The target is a NIPSNAP domain-containing protein from Gammaproteobacteria.

Target sequence: MKQLRIYTLKDKNTAETYFHHHWPKHLISLPKFGIFINNVYLGTDDQASQVIAIVTLPDGCDPHALNQEYMRSEEFKADMEGFDISGIIRVEEISLETTLF

Starting antibody Fv, with heavy (HC) and light (LC) chains each numbered sequentially: VH: EVQLQESGPSLVKPSQTLSLTCSVTGDYVTYELESWIRKFPGNKLEYMGYIFADVITGYHPSLKSRISITRDTSKNQYYLQLNSVTTEDTATYYCASGLLDVWGAGTTVTVSS VL: DIVLTQSPATLSVTPGDSVSLSCRASQSVGSYLHWYQQKSHESPRLLIKYVSELQSGIPSRFSGSGSGTDFTLSINSVETEDFGMYFCQQDNKQPLTFGGGTKLEIK

Structure prediction before any mutation:
Amino acid sequence: MKQLRIYTLKDKNTAETYFHHHWPKHLISLPKFGIFINNVYLGTDDQASQVIAIVTLPDGCDPHALNQEYMRSEEFKADMEGFDISGIIRVEEISLETTLF
Amino acid sequence: EVQLQESGPSLVKPSQTLSLTCSVTGDYVTYELESWIRKFPGNKLEYMGYIFADVITGYHPSLKSRISITRDTSKNQYYLQLNSVTTEDTATYYCASGLLDVWGAGTTVTVSS
Amino acid sequence: DIVLTQSPATLSVTPGDSVSLSCRASQSVGSYLHWYQQKSHESPRLLIKYVSELQSGIPSRFSGSGSGTDFTLSINSVETEDFGMYFCQQDNKQPLTFGGGTKLEIK
């Protein structure tokens, strides 16, 4: 199952830090939980405070429960070392059915 | 549009645990940062802490040994628990979300014998 | 902890006056400085974020300026609805802190 994730950070600098320094670590940690990363983007203009990811979750999973398991993990804690978690203001998760191409 | 409402007791005895509820209604996203703030008599504001994604918390260092912030996703409610209260914990307590741009109405708690 | 010192503690004015409220930080907060208004029996209301970004629905008579350690909230031609408490807040460094407030009251 594919999912669009929109991370809203407190500002542009925080989004750039999350994207450039912390998201590369998620590329290693997320697959350990069965989460494949299709792509990760840094927003621009009015969305410069956002990081956008497309991921593929395991079939039949509960996305909320899986994300809670990941966010409790030592892997996630290590990925976020030195990053103030209160700089992540909002995460939107949008389930995607299929692609046009 | 998110709306927040605090509820709980208005009077708590010293050494007891203060327990407050923040109820969230209106439009909301999957995860939003939720915070607790208190205002003491004399208009001093103190940021108490936050919860994110039901599992990640951050607390003010002076409260760290006595505070707990939790969430019940089934009821869309956030909870503040403050242990071993003293009269110095008498304050108006607020929940807030995001960059502290949405606040509840506040609930006044008196700690008294 | 970053201490925010607001001055004056109380500012008594007549409607129509223009005023400036000061907030000074004990160390640089960059542009991570925000302003709140709190009227009697109400919760705090965000007026300005990031020094000078006026929030939607806030009258244009409010403005903010400053950088680093010195910040100002300005109100051009105070209206009767503007009386109340004003707080600055920083989120540059944990723990998040508020100033002691300035009370704007009718003369």

Every structure and outcome here is a computational prediction, and none comes from the lab.

The first variant combines HC Thr30→Pro and Glu32→Val in CDR-H1, where the threonine rests against target Glu92 and the glutamate forms a salt bridge with target Arg90. As far as predicted binding goes, the pair is detrimental, and the starting design remains the parent sequence. No reliable pose emerges, so the cause is uncertain, although valine cannot preserve the salt bridge.

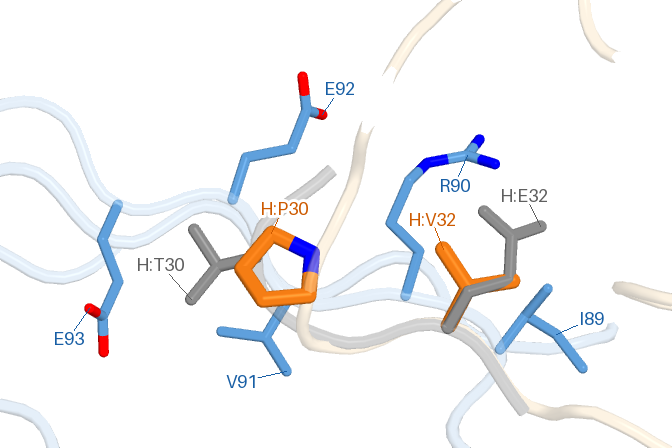
HC Thr30→Pro and Glu32→Val beside target Arg90 and Glu92, with old side chains gray, new ones orange and target residues blue. Here and below, any dashes link polar atoms that lie close in one sampled model; the text counts only contacts that most of the models share.

HC Tyr31→Leu is tried with HC Phe52→Tyr. The tyrosine hydrogen-bonds to target His64 and Asn67 and contacts Val91 and Glu93, while the CDR-H2 phenylalanine lies against target Met71, Ile85, Ile88 and Val91. These substitutions are expected to weaken the complex greatly and are dropped. The binding mode is unresolved, but leucine lacks side-chain hydrogen bonding, and Tyr52 may push a hydroxyl into a nonpolar patch.

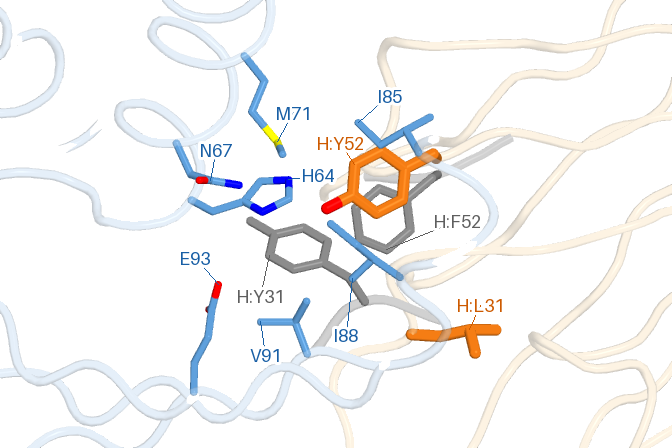
HC Tyr31→Leu and Phe52→Tyr near target His64, Asn67, Met71 and Val91.

HC Leu99→Val and LC Tyr32→Gln alter a CDR-H3 leucine touching target Lys10 and Ile89 and a CDR-L1 tyrosine that covers Lys10 and hydrogen-bonds to Asp11. Versus the parent sequence, this variant is predicted to bind better, and it takes over. HC Val99 keeps both contacts, LC Gln32 only grazes the target, and LC Asp91 gains a salt bridge to Lys10. Smaller neighbors may give that lysine room to pair.

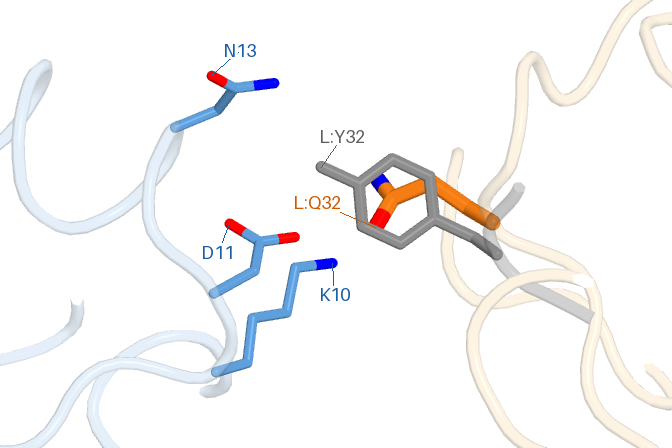
LC Tyr32→Gln beside target Lys10 and Asp11.

HC Ile56→Leu changes a CDR-H2 residue lying against target Met71, Phe76 and Ile85. Adding it should make binding tighter, by the prediction, so it is kept. Leucine holds Phe76 and Ile85 but leaves Met71, while HC Phe52 trades Ile85 for Arg90. Moving the branch point away from the backbone probably improves the fit against these helical residues while preserving hydrophobicity.

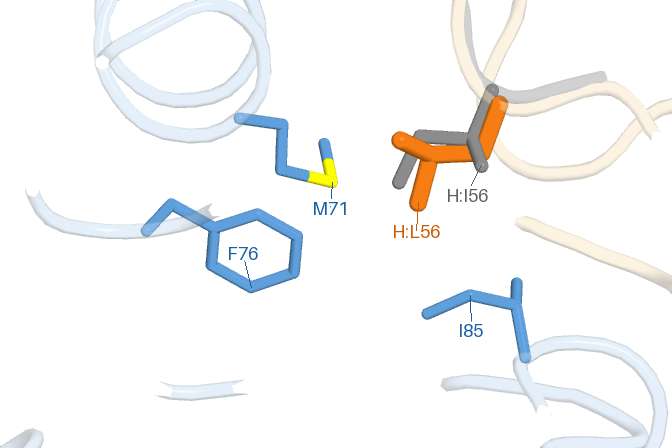
HC Ile56→Leu among target Met71, Phe76 and Ile85.

The next variant carries HC Thr30→Met, Phe52→Trp and Gly98→Ile with LC Tyr50→Glu. In the parent sequence, the threonine bonds to the backbone of target Glu93, the phenylalanine contacts Ile88, Arg90 and Val91, the glycine skims Ile89, and the tyrosine meets the Lys10 backbone and Asp11. Following these substitutions, the modelled complex shows severely impaired binding, and all are discarded. With no dependable pose, added HC bulk and a new negative charge near target Asp11 are only suspects.

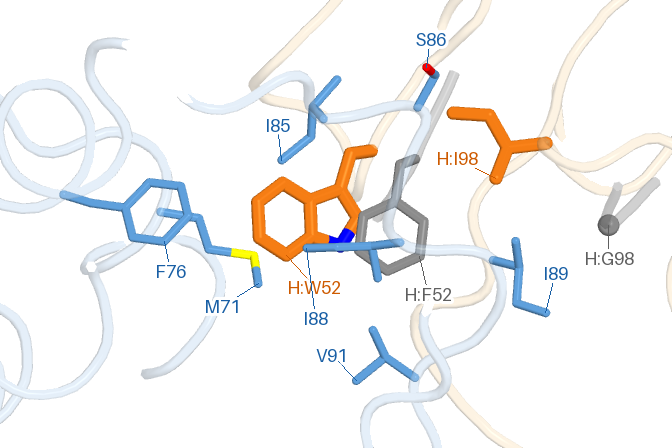
HC Phe52→Trp and Gly98→Ile near target Ile88, Ile89 and Val91.

HC Leu33→Glu accompanies LC Tyr50→Asn. The leucine sits against target Ser86 and Ile89 and pairs backbone to backbone with Ile89, while the tyrosine bonds to the backbone of target Lys10. Predicted affinity drops sharply, and the parent sequence stands. The variant finds no convincing placement. Burying a carboxylate beside Ile89 would be costly, and asparagine may be too short to replace the tyrosine.

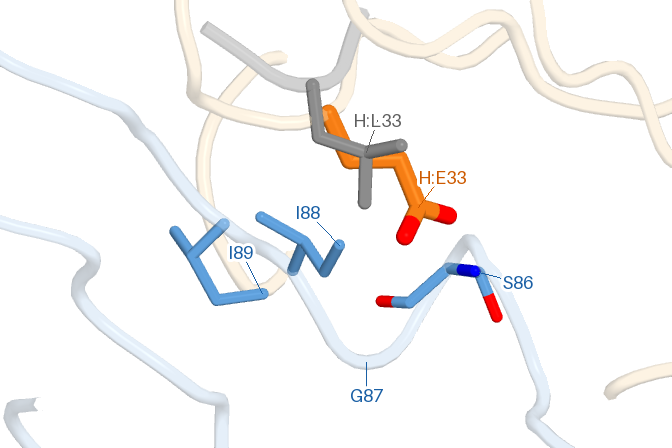
HC Leu33→Glu, overlaid on the earlier pose, near target Ser86 and Ile89.

HC Asp54→Glu lengthens a side chain that hydrogen-bonds to target His64, and LC Asn92→Lys replaces a CDR-L3 residue with no stable target contact. For predicted binding, the combination is beneficial and is carried forward. HC Glu54 bonds to both His64 and Gln68, although HC Tyr31 loses its His64 bond and LC Lys92 makes no lasting contact. The extra methylene plausibly lets the acid span one helical turn, but neither substitution is tested alone.

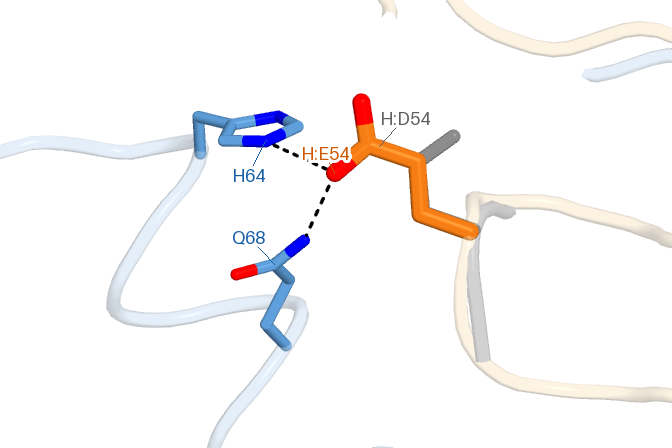
HC Asp54→Glu beside target His64 and Gln68.

HC Val99→Gln and LC Gln32→Asn revisit the valine against target Lys10 and Ile89 and the glutamine that brushes Lys10 and Asp11. They are expected to strengthen the complex, and both join the parent sequence. HC Gln99 keeps its packing and bonds to the Lys10 backbone, LC Asn32 bonds to Asp11, and the LC Lys92 backbone bonds to Lys10. LC Tyr50 lets go of Asp11. Well-placed amides seem to suit this charged loop.

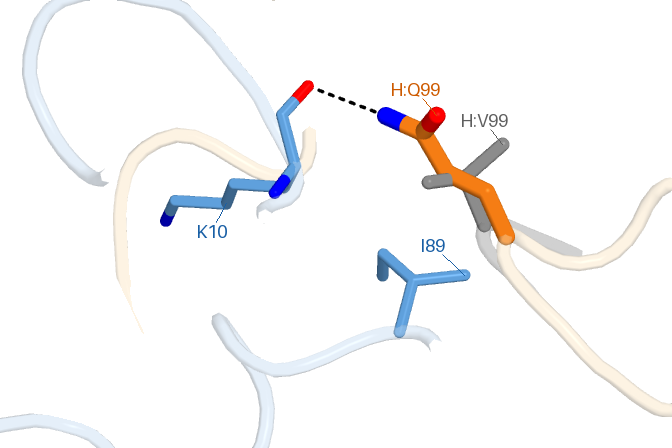
HC Val99→Gln beside target Lys10 and Ile89.

HC Thr30→Pro and Glu32→Val return, now with HC Ala53→Ser and LC Leu96→Tyr. The threonine bonds to the backbone of target Glu93, the glutamate pairs with Arg90, the alanine touches Met71, and the leucine has no persistent contact. Against the parent sequence, the variant is computed to bind better and replaces it.

LC Tyr96 now lies against target Ser86 and bonds to its side chain and backbone, and HC Tyr31 regains His64. HC Ser53 stays on Met71, Val32 touches Arg90 without a salt bridge, and Pro30 makes no steady contact. The new Ser86 bonds may offset those losses, though the credit cannot be divided. The salt bridge is evidently dispensable in this background.

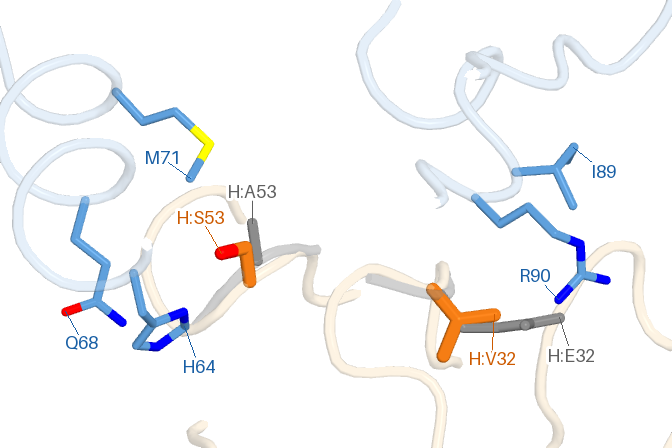
HC Glu32→Val and Ala53→Ser near target Arg90 and Met71.

HC Tyr31→Val, Tyr50→Asp, Phe52→Met and Val55→Tyr come together. Respectively, the old residues engage target His64, Asn67, Val91 and Glu93; Ile85 and Ser86; Met71, Ile88 and Val91; and Gln68, Met71 and Arg72. Adding this set should make modelled binding far weaker, so it is set aside. No trustworthy pose results. Removing three aromatic rings probably strips away much of the packing, and the new tyrosine may crowd the helix.

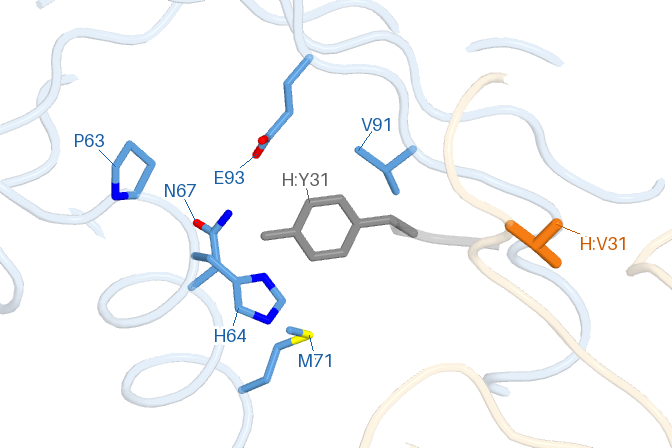
HC Tyr31→Val, overlaid on the earlier pose, near target His64, Asn67 and Val91.

HC Leu33→Phe is combined with LC Tyr50→Arg, Asp91→Leu and Tyr96→Thr. The leucine contacts target Ser86 and Ile89, LC Tyr50 and Asp91 each hydrogen-bond to Lys10, and LC Tyr96 holds Ser86. With these substitutions, the complex shows greatly impaired predicted binding, and none is retained. Its geometry is uncertain. Phenylalanine may be too large, threonine too short, and the more positive LC surface unwelcoming to Lys10.

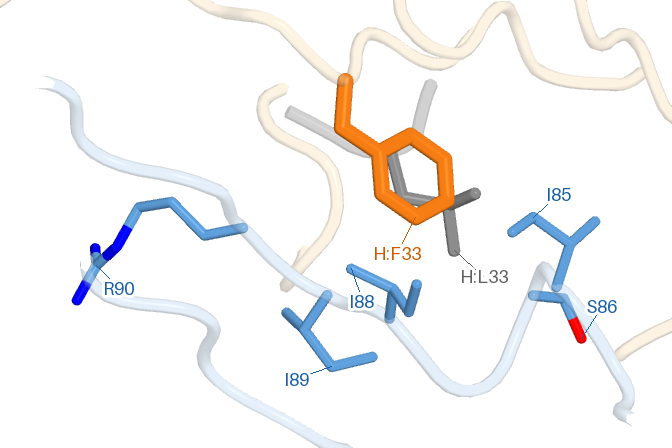
HC Leu33→Phe near target Ser86 and Ile89.

HC Val32→Trp and Glu54→Val replace the valine on target Arg90 and the glutamate bonded to His64 and Gln68. Computed affinity falls steeply, leaving the parent sequence in place. Tryptophan still contacts only Arg90, and HC Val54 touches Gln68 without either hydrogen bond. HC Tyr31, Ser53 and Val55 also lose packing along that helix, suggesting a looser grip on its polar face.

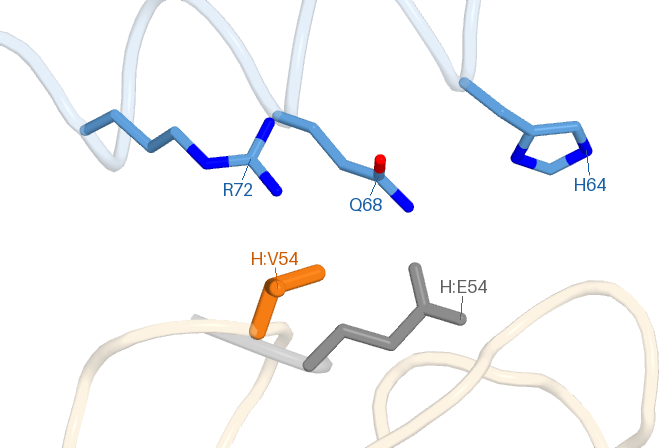
HC Glu54→Val beside target His64 and Gln68.

LC Asn32→Tyr restores the starting residue where asparagine hydrogen-bonds to target Asp11. As far as modelled binding goes, the substitution is detrimental and is not adopted. Tyrosine keeps the Asp11 bond and adds packing on Lys10 and Asp11, but HC Gln99 and LC Lys92 lose their bonds to Lys10. The ring probably disrupts a polar network worth more than its own contacts.

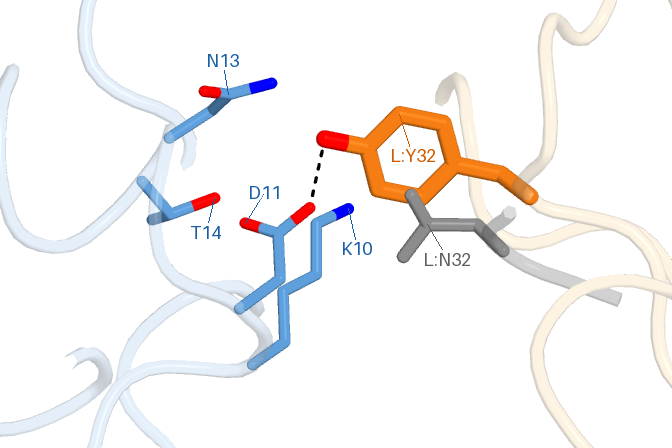
LC Asn32→Tyr beside target Lys10 and Asp11.

HC Ser53→Asp, at the serine touching target Met71, is paired with the same LC Asn32→Tyr beside target Asp11. The two are expected to weaken the complex severely and are dropped. HC Asp53 bonds to His64 and Asn67, while HC Tyr31 loses both of those bonds and HC Gln99 again loses its Lys10 bond. Since the decline exceeds that for the LC substitution alone, aspartate probably adds a cost by competing for Tyr31's partners.

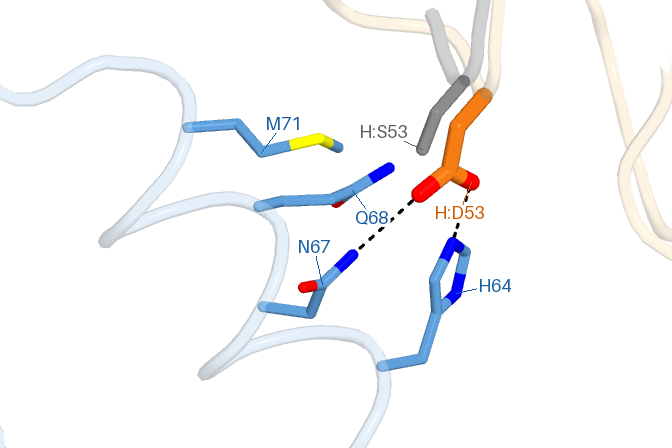
HC Ser53→Asp near target His64, Asn67 and Met71.

HC Tyr31→Asp and LC Tyr96→Gln exchange the ring spanning target His64, Asn67, Val91 and Glu93 and the ring holding Ser86. Relative to the parent sequence, which stays, this variant is predicted to bind far worse. HC Asp31 retains its backbone pairing with Val91 but abandons the helix and sits near the like-charged Glu93. LC Gln96 scarcely reaches Ser86, and two bonds to Lys10 also disappear. Backbone pairing apparently cannot make up for these losses.

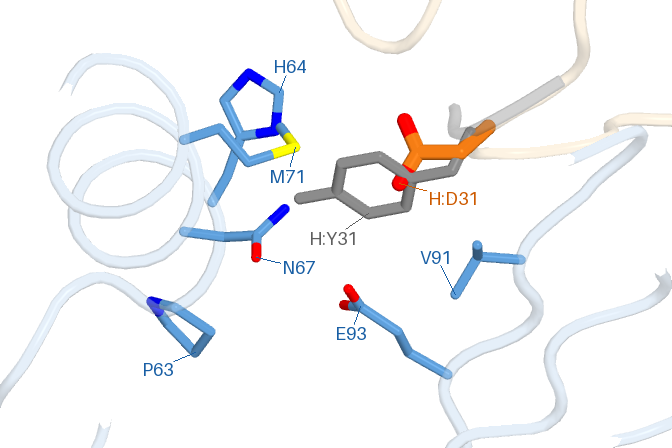
HC Tyr31→Asp near target His64, Asn67, Val91 and Glu93.

HC Tyr50→His and Ser53→Val change the tyrosine against target Ile85 and Ser86 and the serine against Met71. Adding them should weaken predicted binding, and they are not kept. Histidine holds Ser86 but loses Ile85, while valine still touches Met71. Reduced hydrophobic coverage may be responsible, though a poor fit for the branched valine is also possible.

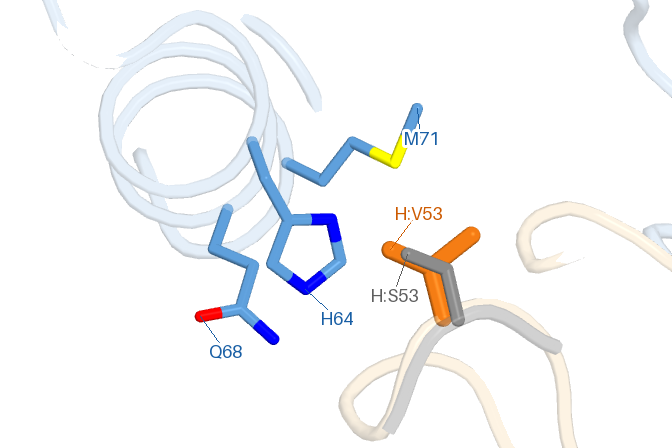
HC Ser53→Val near target His64, Gln68 and Met71.

The best design is the ninth variant, which has a confidently modelled interface and is predicted to bind far better than the start. It carries HC Thr30→Pro, Glu32→Val, Ala53→Ser, Asp54→Glu, Ile56→Leu and Leu99→Gln, with LC Tyr32→Asn, Asn92→Lys and Leu96→Tyr.

Final sequences: VH: EVQLQESGPSLVKPSQTLSLTCSVTGDYVPYVLESWIRKFPGNKLEYMGYIFSEVLTGYHPSLKSRISITRDTSKNQYYLQLNSVTTEDTATYYCASGQLDVWGAGTTVTVSS VL: DIVLTQSPATLSVTPGDSVSLSCRASQSVGSNLHWYQQKSHESPRLLIKYVSELQSGIPSRFSGSGSGTDFTLSINSVETEDFGMYFCQQDKKQPYTFGGGTKLEIK

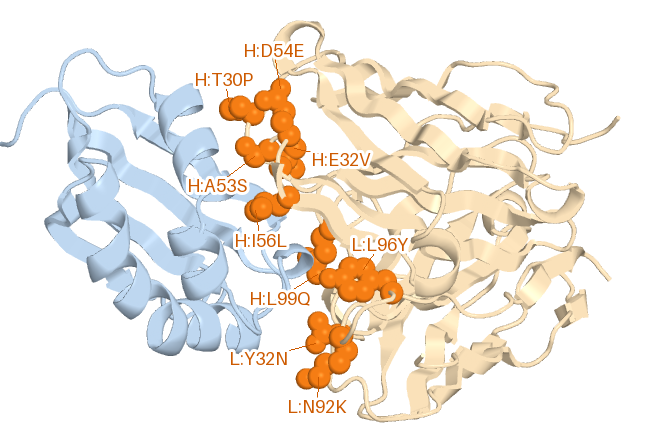
The whole final complex, with the target pale blue, the binder pale orange and side chains that differ from the start as orange spheres.

The predictions favor a binder that pairs its backbone with target Ile89 and Val91 through HC Leu33 and Tyr31, and covers target Met71, Phe76, Ile85 and Ile88 with the hydrophobic HC Tyr50, Phe52, Val55 and Leu56. Every variant replacing HC Tyr31, Leu33, Phe52 or LC Tyr50 fares far worse, though always alongside other substitutions.

Around that core, the favored side chains are hydrogen-bonding ones of suitable reach: HC Tyr31 and Glu54 for target His64, Asn67 and Gln68, LC Tyr96 for Ser86, and HC Gln99 and LC Asn32 for the Lys10–Asp11 loop. Small, uncharged residues suit HC 53, and a salt bridge to target Arg90 appears optional. The predictions argue against acids at HC 31, 33 or 53, extra bulk in the core, and a tyrosine at LC 32 that gains contacts at the expense of its neighbors' hydrogen bonds.